A phenylalanine lies among aspartates and glutamates on one face of the glycine cleavage system H protein from Actinomycetota. This face is the target site for a series of antibody Fv variants.

Target sequence: MNIPEDLMYSADHQWIRVEEDGVIRIGVTDYAQDALGEVVFVDLPEIDLEIEKGNMLGEVESSKSVSEISAPMSGKIIEINDDLEVYPMKINEDPYGEGWICLMRTDGSNPIDVLLDADSYRLILEG

Starting Fv: VH: QVQLVQSGAEVKKPGASVKVSCKAFGYSFINHALHWVRQAPGQGLEWVGWILSNRGKTNYAQKFQGRVTMTRDTSISTAYMELSRLRSDDTAVYYCARRGRKPRGLDIWGQGTMVTVSS VL: DIQMTQSPSSVSASVGDRVTIACRASESILIVLNWYQQRPGKAPQLLIYAASNLVSGVPSRFSGSGSGTDFTLTINSLQPEDFATYYCQQGYTPPNTFGGGTKLEIK

Computed backbone of the complex, before any changes:
């Protein structure tokens, strides 16, 4: 499983890229997309949604199962990857690139205080 | 209430263009793709294309490529479909339809716009 | 382009009958298949999405099944309001093509 060293992670199998101005980019990990199988639908969050950490911001559905996307941090959704409405398989093909799901402006929480580095995430996968 | 309201019927001559509008009410316009579907008299449904309302990205069926343009104005929650170089076989009812999230699929349809192309 | 073939093109049936309509895709669309009902002079209405999920408010006598290339819509115990034209549509990849339709008529 690919686990890029320059990203942060949640225990719920999301990856997070810290961007400028309190913005984070959110997607599902290579582990999550592999476990789901072929993705047929992504229920994206709405732009301007304000959401607390742990609440559901969306869903990813394959032909086999549905996985909820939990908010890894509290904040406001400022952008969505609307390509996924029509090309949801980008989640499988490029989970860390074109398979990104949304951008969130955080409520001031520091990502380092609430998210996992790659080594810590790998330990969750191993067990 | 959630609805799509389209512009009125049009009569055009061959070679002209038509622009049909589709105004959204009661939902977040930028969070749903809009599809255009036509139906010639007595015929089935034919997919024309879609527009992603937020960023304006489009996809058109090959037979309309080069003749159709889909646009939107997010400030008034309105989508447009323009079809140029009209022919008599473009005579149809043209529908706009929202792609839903739950339920998925084309869950809200406009009332349709009859476009008649005759000499 | 993915071609969607519906069969039959028309069906005559009586109130209370069970009717099955088939839809075949020219290549796999996984489960991304929608069913629509259209009454004369009206816009289509979504009945079923993702092959088998009923839209809220659609009567339970409607059901959908299938995956890959072969799909069915079943109407148990037909009612007078079910006499309409039915369309399948694949939502898997553009162009998001429709089947040719199945006209359900009263016998």
């Amino acid at each position: 499983m690919n686990i890029p060293e320059d990203l942060m992670y949640s225990a719920d199998h999301q990856w997070i890229r810290v961007e400028e101005d309190g913005v984070i980019r959110i997607g599902v990990t290579d582990y999550a997309q592999d476990a789901l199988g072929e993705v047929v639908f992504v229920d994206l969050p709405e732009i301007d949604l304000e959401i607390e950490k742990g609440n559901m911001l969306g869903e990813v559905e394959s032909s086999k199962s549905v996985s909820e996307i939990s908010a890894p941090m509290s904040g406001k959704i400022i952008e969505i990857n609307d390509d996924l409405e029509v090309y949801p398989m980008k989640i499988n093909e490029d989970p860390y690139g074109e398979g990104w799901i949304c951008l969130m402006r955080t409520d001031g929480s520091n990502p380092i205080d609430v998210l996992l580095d790659a080594d810590s995430y790998r330990l969750i996968l191993e067990g | 209430q959630v609805q799509l309201v389209q512009s009125g019927a049009e009569v055009k001559k061959p070679g002209a263009s038509v622009k049909v509008s589709c105004k959204a009410f009661g939902y977040s316009f930028i969070n749903h793709a809009l599809h255009w579907v036509r139906q010639a008299p007595g015929q089935g449904l034919e997919w024309v294309g879609w527009i992603l309302s937020n960023r304006g990205k489009t996809n058109y069926a090959q037979k309309f490529q080069g003749r159709v343009t889909m646009t939107r104005d997010t400030s008034i929650s309105t989508a447009y479909m323009e079809l140029s170089r009209l022919r008599s076989d473009d005579t149809a009812v043209y529908y706009c339809a929202r792609r839903g999230r739950k339920p998925r699929g084309l869950d809200i349809w406009g009332q349709g716009t009859m476009v008649t192309v005759s000499s | 382009d993915i071609q969607m073939t519906q069969s039959p093109s028309s069906v005559s049936a009586s109130v209370g009958d069970r009717v099955t309509i088939a839809c075949r895709a020219s290549e796999s669309i996984l489960i991304v298949l929608n069913w629509y009902q259209q009454r004369p002079g009206k816009a289509p209405q979504l009945l079923i999405y993702a092959a088998s999920n009923l839209v809220s408010g659609v009567p339970s006598r409607f059901s959908g099944s299938g995956s890959g290339t072969d799909f069915t819509l079943t109407i148990n115990s037909l009612q007078p309001e079910d006499f309409a034209t039915y369309y399948c549509q694949q939502g898997y990849t553009p162009p998001n093509t429709f089947g040719g339709g199945t006209k359900l008529e009263i016998k």

Binder residues carry H: for the heavy chain or L: for the light chain, and target residues have no prefix. Numbering runs sequentially along each chain. However plausible they look, all structures and binding effects here are computed, not measured. Each mutant is compared with the baseline, the best design up to that point.

## Mutant 1: H:Arg101

Leucine goes in place of H:Arg101, a CDR-H3 residue that rests against Leu44 and hydrogen-bonds to its backbone. Predicted affinity falls, and the starting design remains the baseline. The mutant cannot be placed reliably on the target, but leucine's inability to supply that side-chain hydrogen bond may contribute.

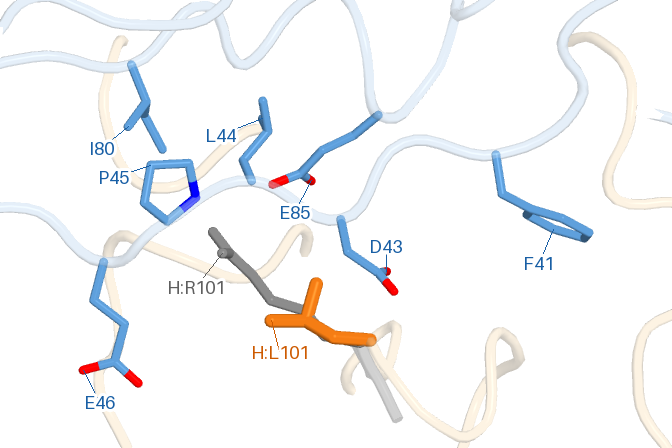
Leucine in place of H:Arg101 near Leu44 and Glu85, with the old side chain gray, the new one orange and target residues blue. Throughout, dashed lines are the polar contacts of just the one model drawn; the text follows the consensus of the predictions, so the two can differ.

## Mutant 2: H:His or Arg at 104

This mutant has histidine in place of H:Arg104, which lies against Phe41 and forms a salt bridge with Glu61. The modelled interaction gets stronger, and H:His104 joins the baseline. Histidine loses the salt bridge but keeps the contact with Phe41, which L:Val32 now also reaches. A compact ring may let both chains fit better around the phenylalanine.

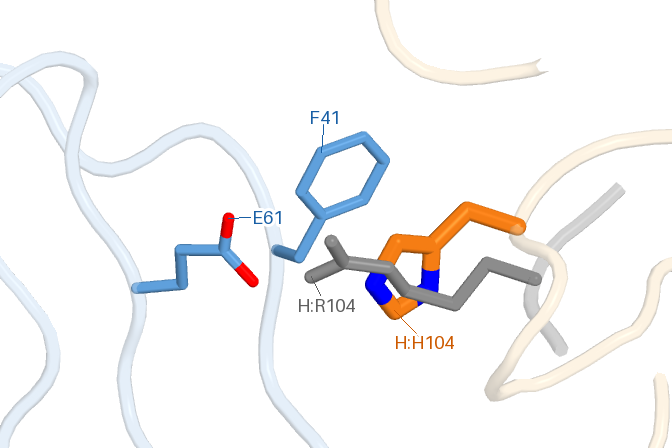
Histidine in place of H:Arg104, beside Phe41 and Glu61.

## Mutant 3: H:Arg55 and H:Lys57

CDR-H2 receives proline in place of H:Arg55 and glycine in place of H:Lys57. The arginine pairs with Asp82 and touches Trp100, while the lysine pairs with Asp83. Predicted affinity falls sharply, so neither mutation is kept. No dependable binding geometry emerges. Lost charge pairing or an altered loop shape could be responsible.

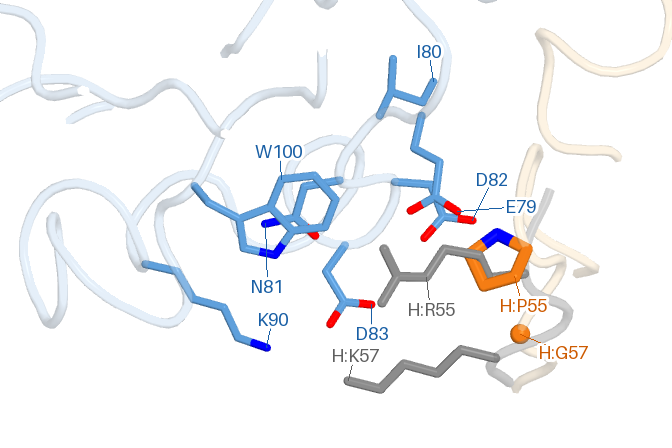
Proline in place of H:Arg55 and glycine in place of H:Lys57, near Asp82, Asp83 and Trp100.

## Mutant 4: L:Val32

Isoleucine stands in place of L:Val32, the CDR-L1 residue that meets Val40 and Phe41. The mutation is predicted to impair binding severely, and valine stays. The new contacts are uncertain, but the space may be too snug for an extra carbon.

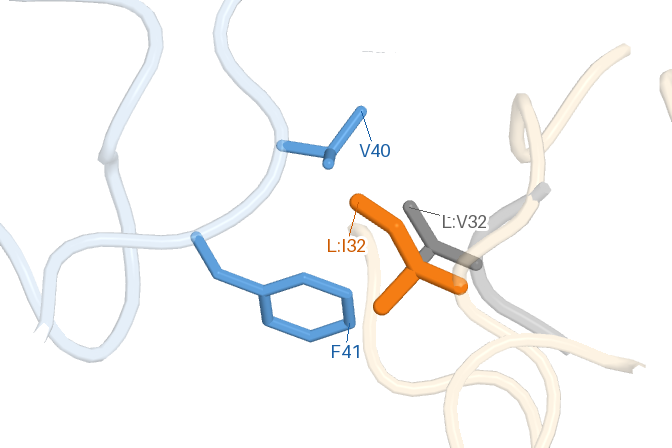
Isoleucine in place of L:Val32, beside Val40 and Phe41.

## Mutant 5: H:Asn54

Methionine goes in place of H:Asn54, which hydrogen-bonds to Glu79. The modelled interaction gets weaker, leaving the baseline as it is. Methionine lies across Ile47, Glu79, Ile80 and Asp82. Beside these carboxylates, nonpolar contact seems a poor exchange for a hydrogen bond.

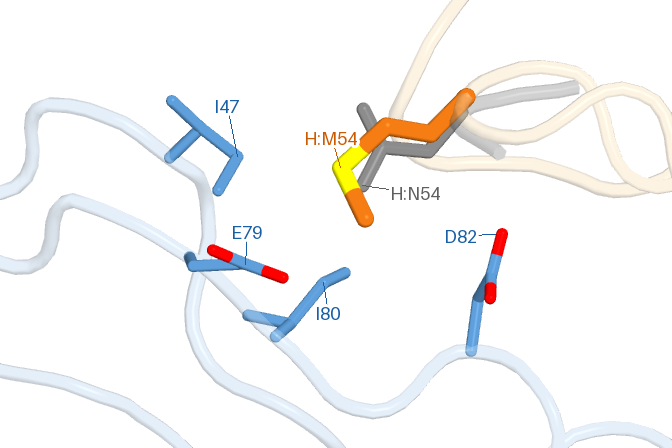
Methionine in place of H:Asn54, with Ile47, Glu79, Ile80 and Asp82.

## Mutant 6: H:Ile30 and H:Lys57

Valine in place of H:Ile30 is combined with tyrosine in place of H:Lys57. The isoleucine contacts Ile47, and the lysine forms a salt bridge with Asp83. Predicted affinity falls, and both mutations are dropped. Valine only grazes Ile47 and Ile80, and tyrosine scarcely reaches Asp83. Either looser packing or the missing charge could account for the result.

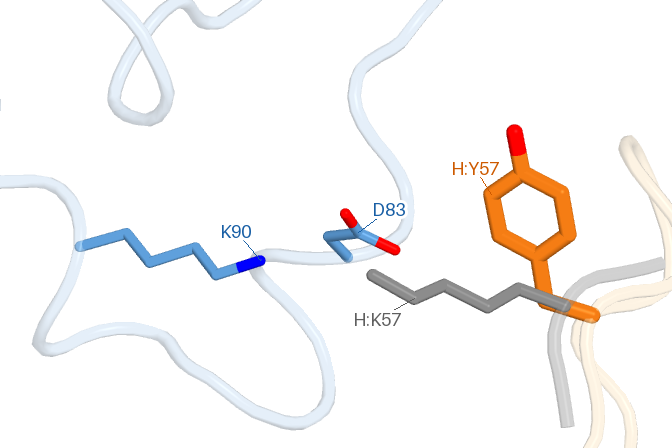
Tyrosine in place of H:Lys57, near Asp83 and Lys90.

## Mutant 7: H:Ser53

Here lysine is put in place of H:Ser53, which has no consistent target contact. Predicted affinity is essentially unchanged, so serine is retained. Lysine forms a salt bridge with Glu85, and the Fv shifts. Contacts appear with Ile80, Glu61 and Met89, but H:Ile30 leaves Ile47, and H:Ala33 and H:Asn54 lose their hydrogen bonds to Glu85 and Glu79. Gains and losses apparently cancel.

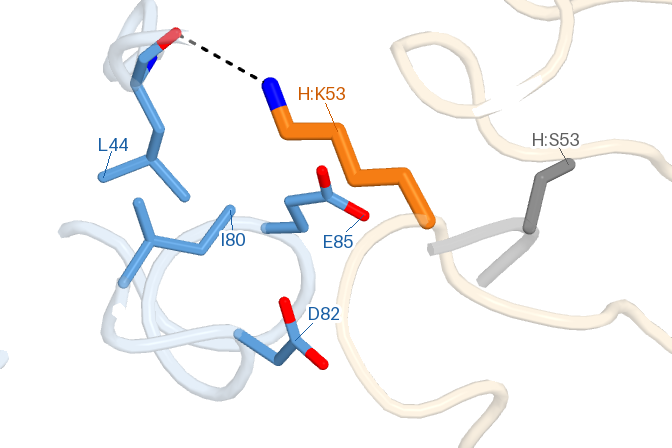
Lysine in place of H:Ser53 near Asp82 and Glu85, with the old binder laid onto the new pose.

## Mutant 8: H:Asn31

CDR-H1 takes lysine in place of H:Asn31, which sits against Glu46. This is predicted to impair binding, and the baseline keeps asparagine. The complex is too uncertain to show why, although a nearby glutamate is evidently not enough to favor lysine.

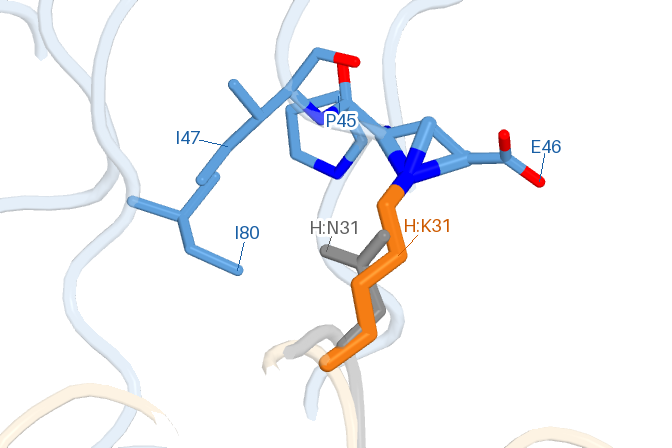
Lysine in place of H:Asn31, near Pro45, Glu46 and Ile47.

## Mutant 9: H:Ala33 and H:Arg101

Histidine in place of H:Ala33 accompanies serine in place of H:Arg101. The alanine's backbone hydrogen-bonds to Glu85, and the arginine engages Leu44. Predicted affinity rises, and both mutations are carried forward.

Histidine keeps the backbone bond, adds a side-chain hydrogen bond to Glu85 and nestles against Glu85 and Val86. Serine merely brushes Asp43. Elsewhere, H:Asn31 gains a hydrogen bond to the Pro45 backbone, while H:Arg99 loses its bond to the Glu85 backbone. Enlarging one side chain while shrinking the other may improve the overall fit, but this comparison cannot divide the credit.

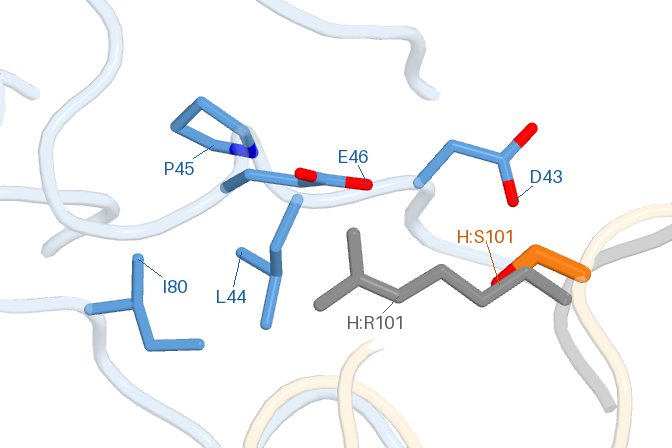
Serine in place of H:Arg101, near Asp43, Leu44 and Pro45.

## Mutant 10: H:Ser101

Arginine returns in place of H:Ser101, which hardly touches Asp43. The modelled interaction gets much weaker, so serine stays. Arginine hydrogen-bonds to the backbones of Leu44 and Pro45 and pairs with Glu85. However, H:Asn31 loses its bond to Pro45, and H:His33 and H:Leu52 both lose Val86. With H:His33 present, serine is clearly preferred, perhaps because a long side chain competes with neighboring binder residues. Unhelpful bulk would also fit the earlier leucine result.

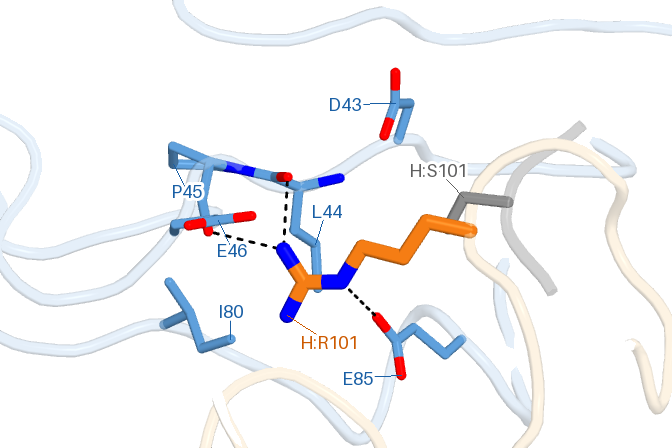
Arginine in place of H:Ser101, with Leu44, Pro45 and Glu85.

## Mutant 11: H:Asn31 and H:His33

The mutations are serine in place of H:Asn31, which contacts Pro45 and Glu46, and proline in place of H:His33, which contacts Glu85 and Val86. Predicted affinity falls steeply, and the baseline stands. Serine hydrogen-bonds to Glu46 and the Ile47 backbone, while proline simply rests on Glu85. Proline has no backbone NH or side-chain donor to offer the glutamate, a plausible cost, though serine may share the blame.

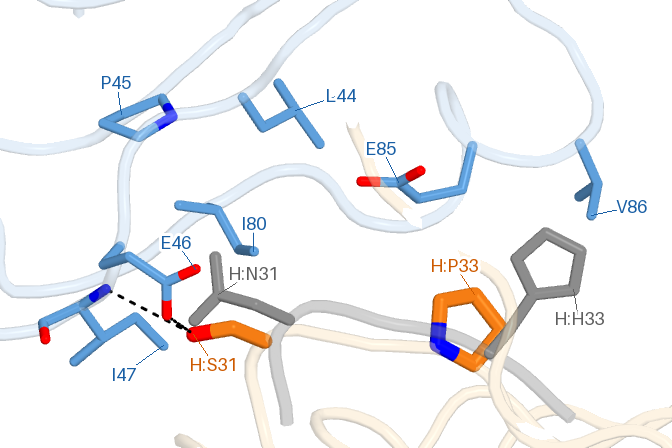
Serine in place of H:Asn31 and proline in place of H:His33, near Glu46, Ile47, Glu85 and Val86.

## Mutant 12: H:Arg55

Asparagine goes in place of H:Arg55, which in this baseline hydrogen-bonds to Asn81 and forms salt bridges with Asp82 and Asp83. The mutation is predicted to impair binding greatly and is set aside. Asparagine makes only glancing contact with Asp82, and the losses elsewhere include the bond from H:Asn54 to Glu79. It seems to give up arginine's interactions without supplying a substitute.

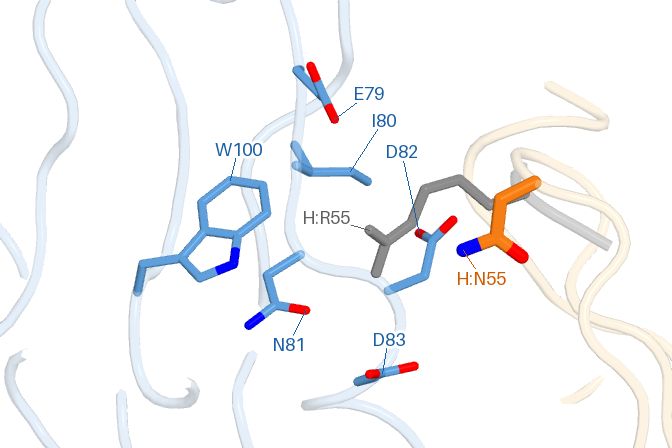
Asparagine in place of H:Arg55, near Asn81, Asp82 and Asp83.

## Mutant 13: H:Lys102 and L:Ala50

Arginine in place of H:Lys102 is paired with tyrosine in place of L:Ala50. The lysine forms a salt bridge with Glu59, and the alanine, in CDR-L2, touches Phe41. The modelled interaction gets far weaker, and neither is adopted. No trustworthy arrangement of the complex results. Tyrosine could crowd Phe41, but its effect cannot be separated from arginine's.

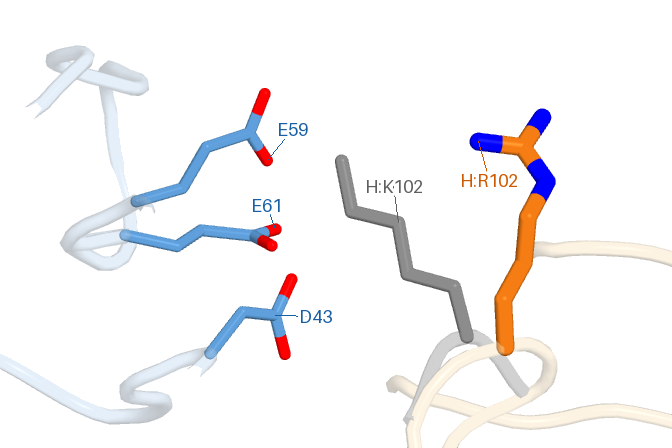
Arginine in place of H:Lys102 near Asp43, Glu59 and Glu61, with the mutant laid onto the earlier design's pose.

## Mutant 14: H:Arg55

Serine goes in place of H:Arg55, the partner of Asn81, Asp82 and Asp83. Predicted affinity rises sharply, and this mutant becomes the baseline. Serine hydrogen-bonds to Asp82 through both backbone and hydroxyl. H:Asn54 also closes on Asp82 and adds a backbone hydrogen bond, although H:Asn59 loses its bond to Tyr87. The small hydroxyl side chain probably lets the loop cup the carboxylate, an arrangement that neither arginine nor asparagine produces.

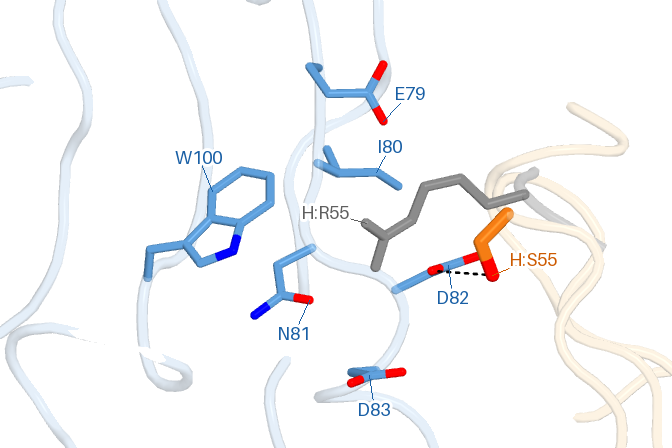
Serine in place of H:Arg55, near Asn81, Asp82 and Asp83.

## Mutant 15: H:Asn31 and H:His104

Serine in place of H:Asn31 comes with arginine in place of H:His104. The asparagine contacts Pro45 and Glu46, and the histidine lies against Phe41. Together they are predicted to impair binding severely, so the baseline holds. Arginine keeps Phe41 and pairs with Asp43 and Glu61, but serine only skims Glu46 and Glu85, and H:His33 loses its backbone bond to Glu85. The result agrees with the earlier preference for H:His104, though either mutation may contribute.

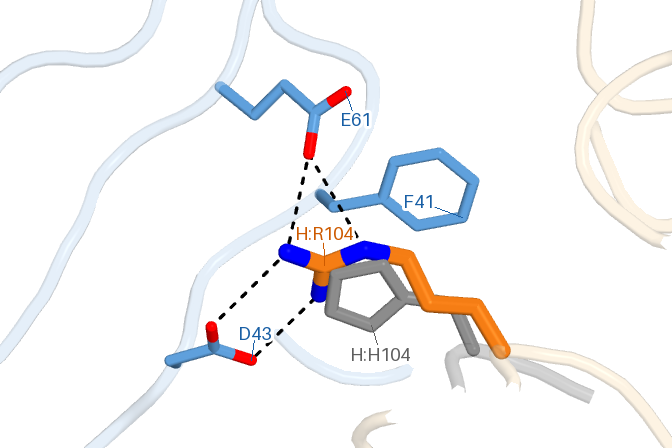
Arginine in place of H:His104, with Phe41, Asp43 and Glu61.

## What the predictions favor

The best design is mutant 14, whose predicted affinity is far above that of the starting Fv. It carries H:His33, H:Ser55, H:Ser101 and H:His104, and its interface is modelled with confidence.

Final Fv: VH: QVQLVQSGAEVKKPGASVKVSCKAFGYSFINHHLHWVRQAPGQGLEWVGWILSNSGKTNYAQKFQGRVTMTRDTSISTAYMELSRLRSDDTAVYYCARRGSKPHGLDIWGQGTMVTVSS VL: DIQMTQSPSSVSASVGDRVTIACRASESILIVLNWYQQRPGKAPQLLIYAASNLVSGVPSRFSGSGSGTDFTLTINSLQPEDFATYYCQQGYTPPNTFGGGTKLEIK

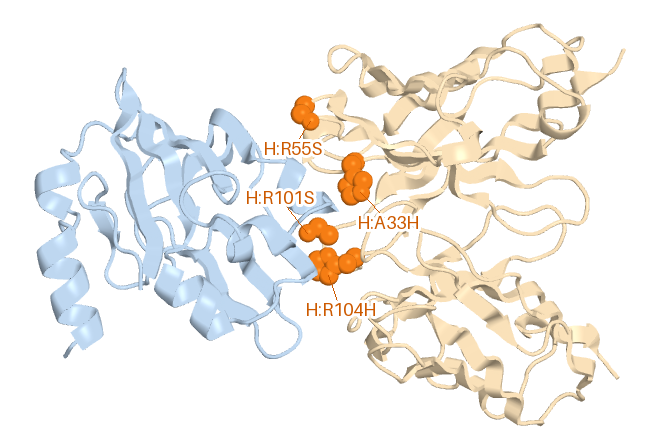
The whole final complex, with the target pale blue, the binder pale orange and side chains that differ from the start as orange spheres.

Around Val40 and Phe41, the predictions favor compact packing by H:His104, L:Val32 and L:Ala50, flanked by L:Leu30. Further nonpolar contact comes from H:Ile30 on Ile47, and from H:Trp50, H:Leu52 and L:Pro94 around Val86 and Tyr87.

On the acidic surface, they favor closely placed hydrogen-bond donors: H:Ser55 at Asp82, H:Asn54 at Glu79 and Asp82, and H:Asn31 at the Pro45 backbone. H:His33 serves Glu85 in combination with a small residue, H:Ser101. Salt bridges remain from H:Lys57 to Asp83 and from H:Lys102 to Glu59, although neither lysine is tested alone.

The predictions disfavor extra bulk beside Phe41, a nonpolar replacement for H:Asn54, and the combinations that put proline into CDR-H1 or CDR-H2. Above all, they give no general reward for positive charge, acidic as this target is. At H:55, H:104 and, alongside H:His33, H:101, a well-fitting smaller polar side chain is predicted to bind better than arginine, even when arginine forms salt bridges.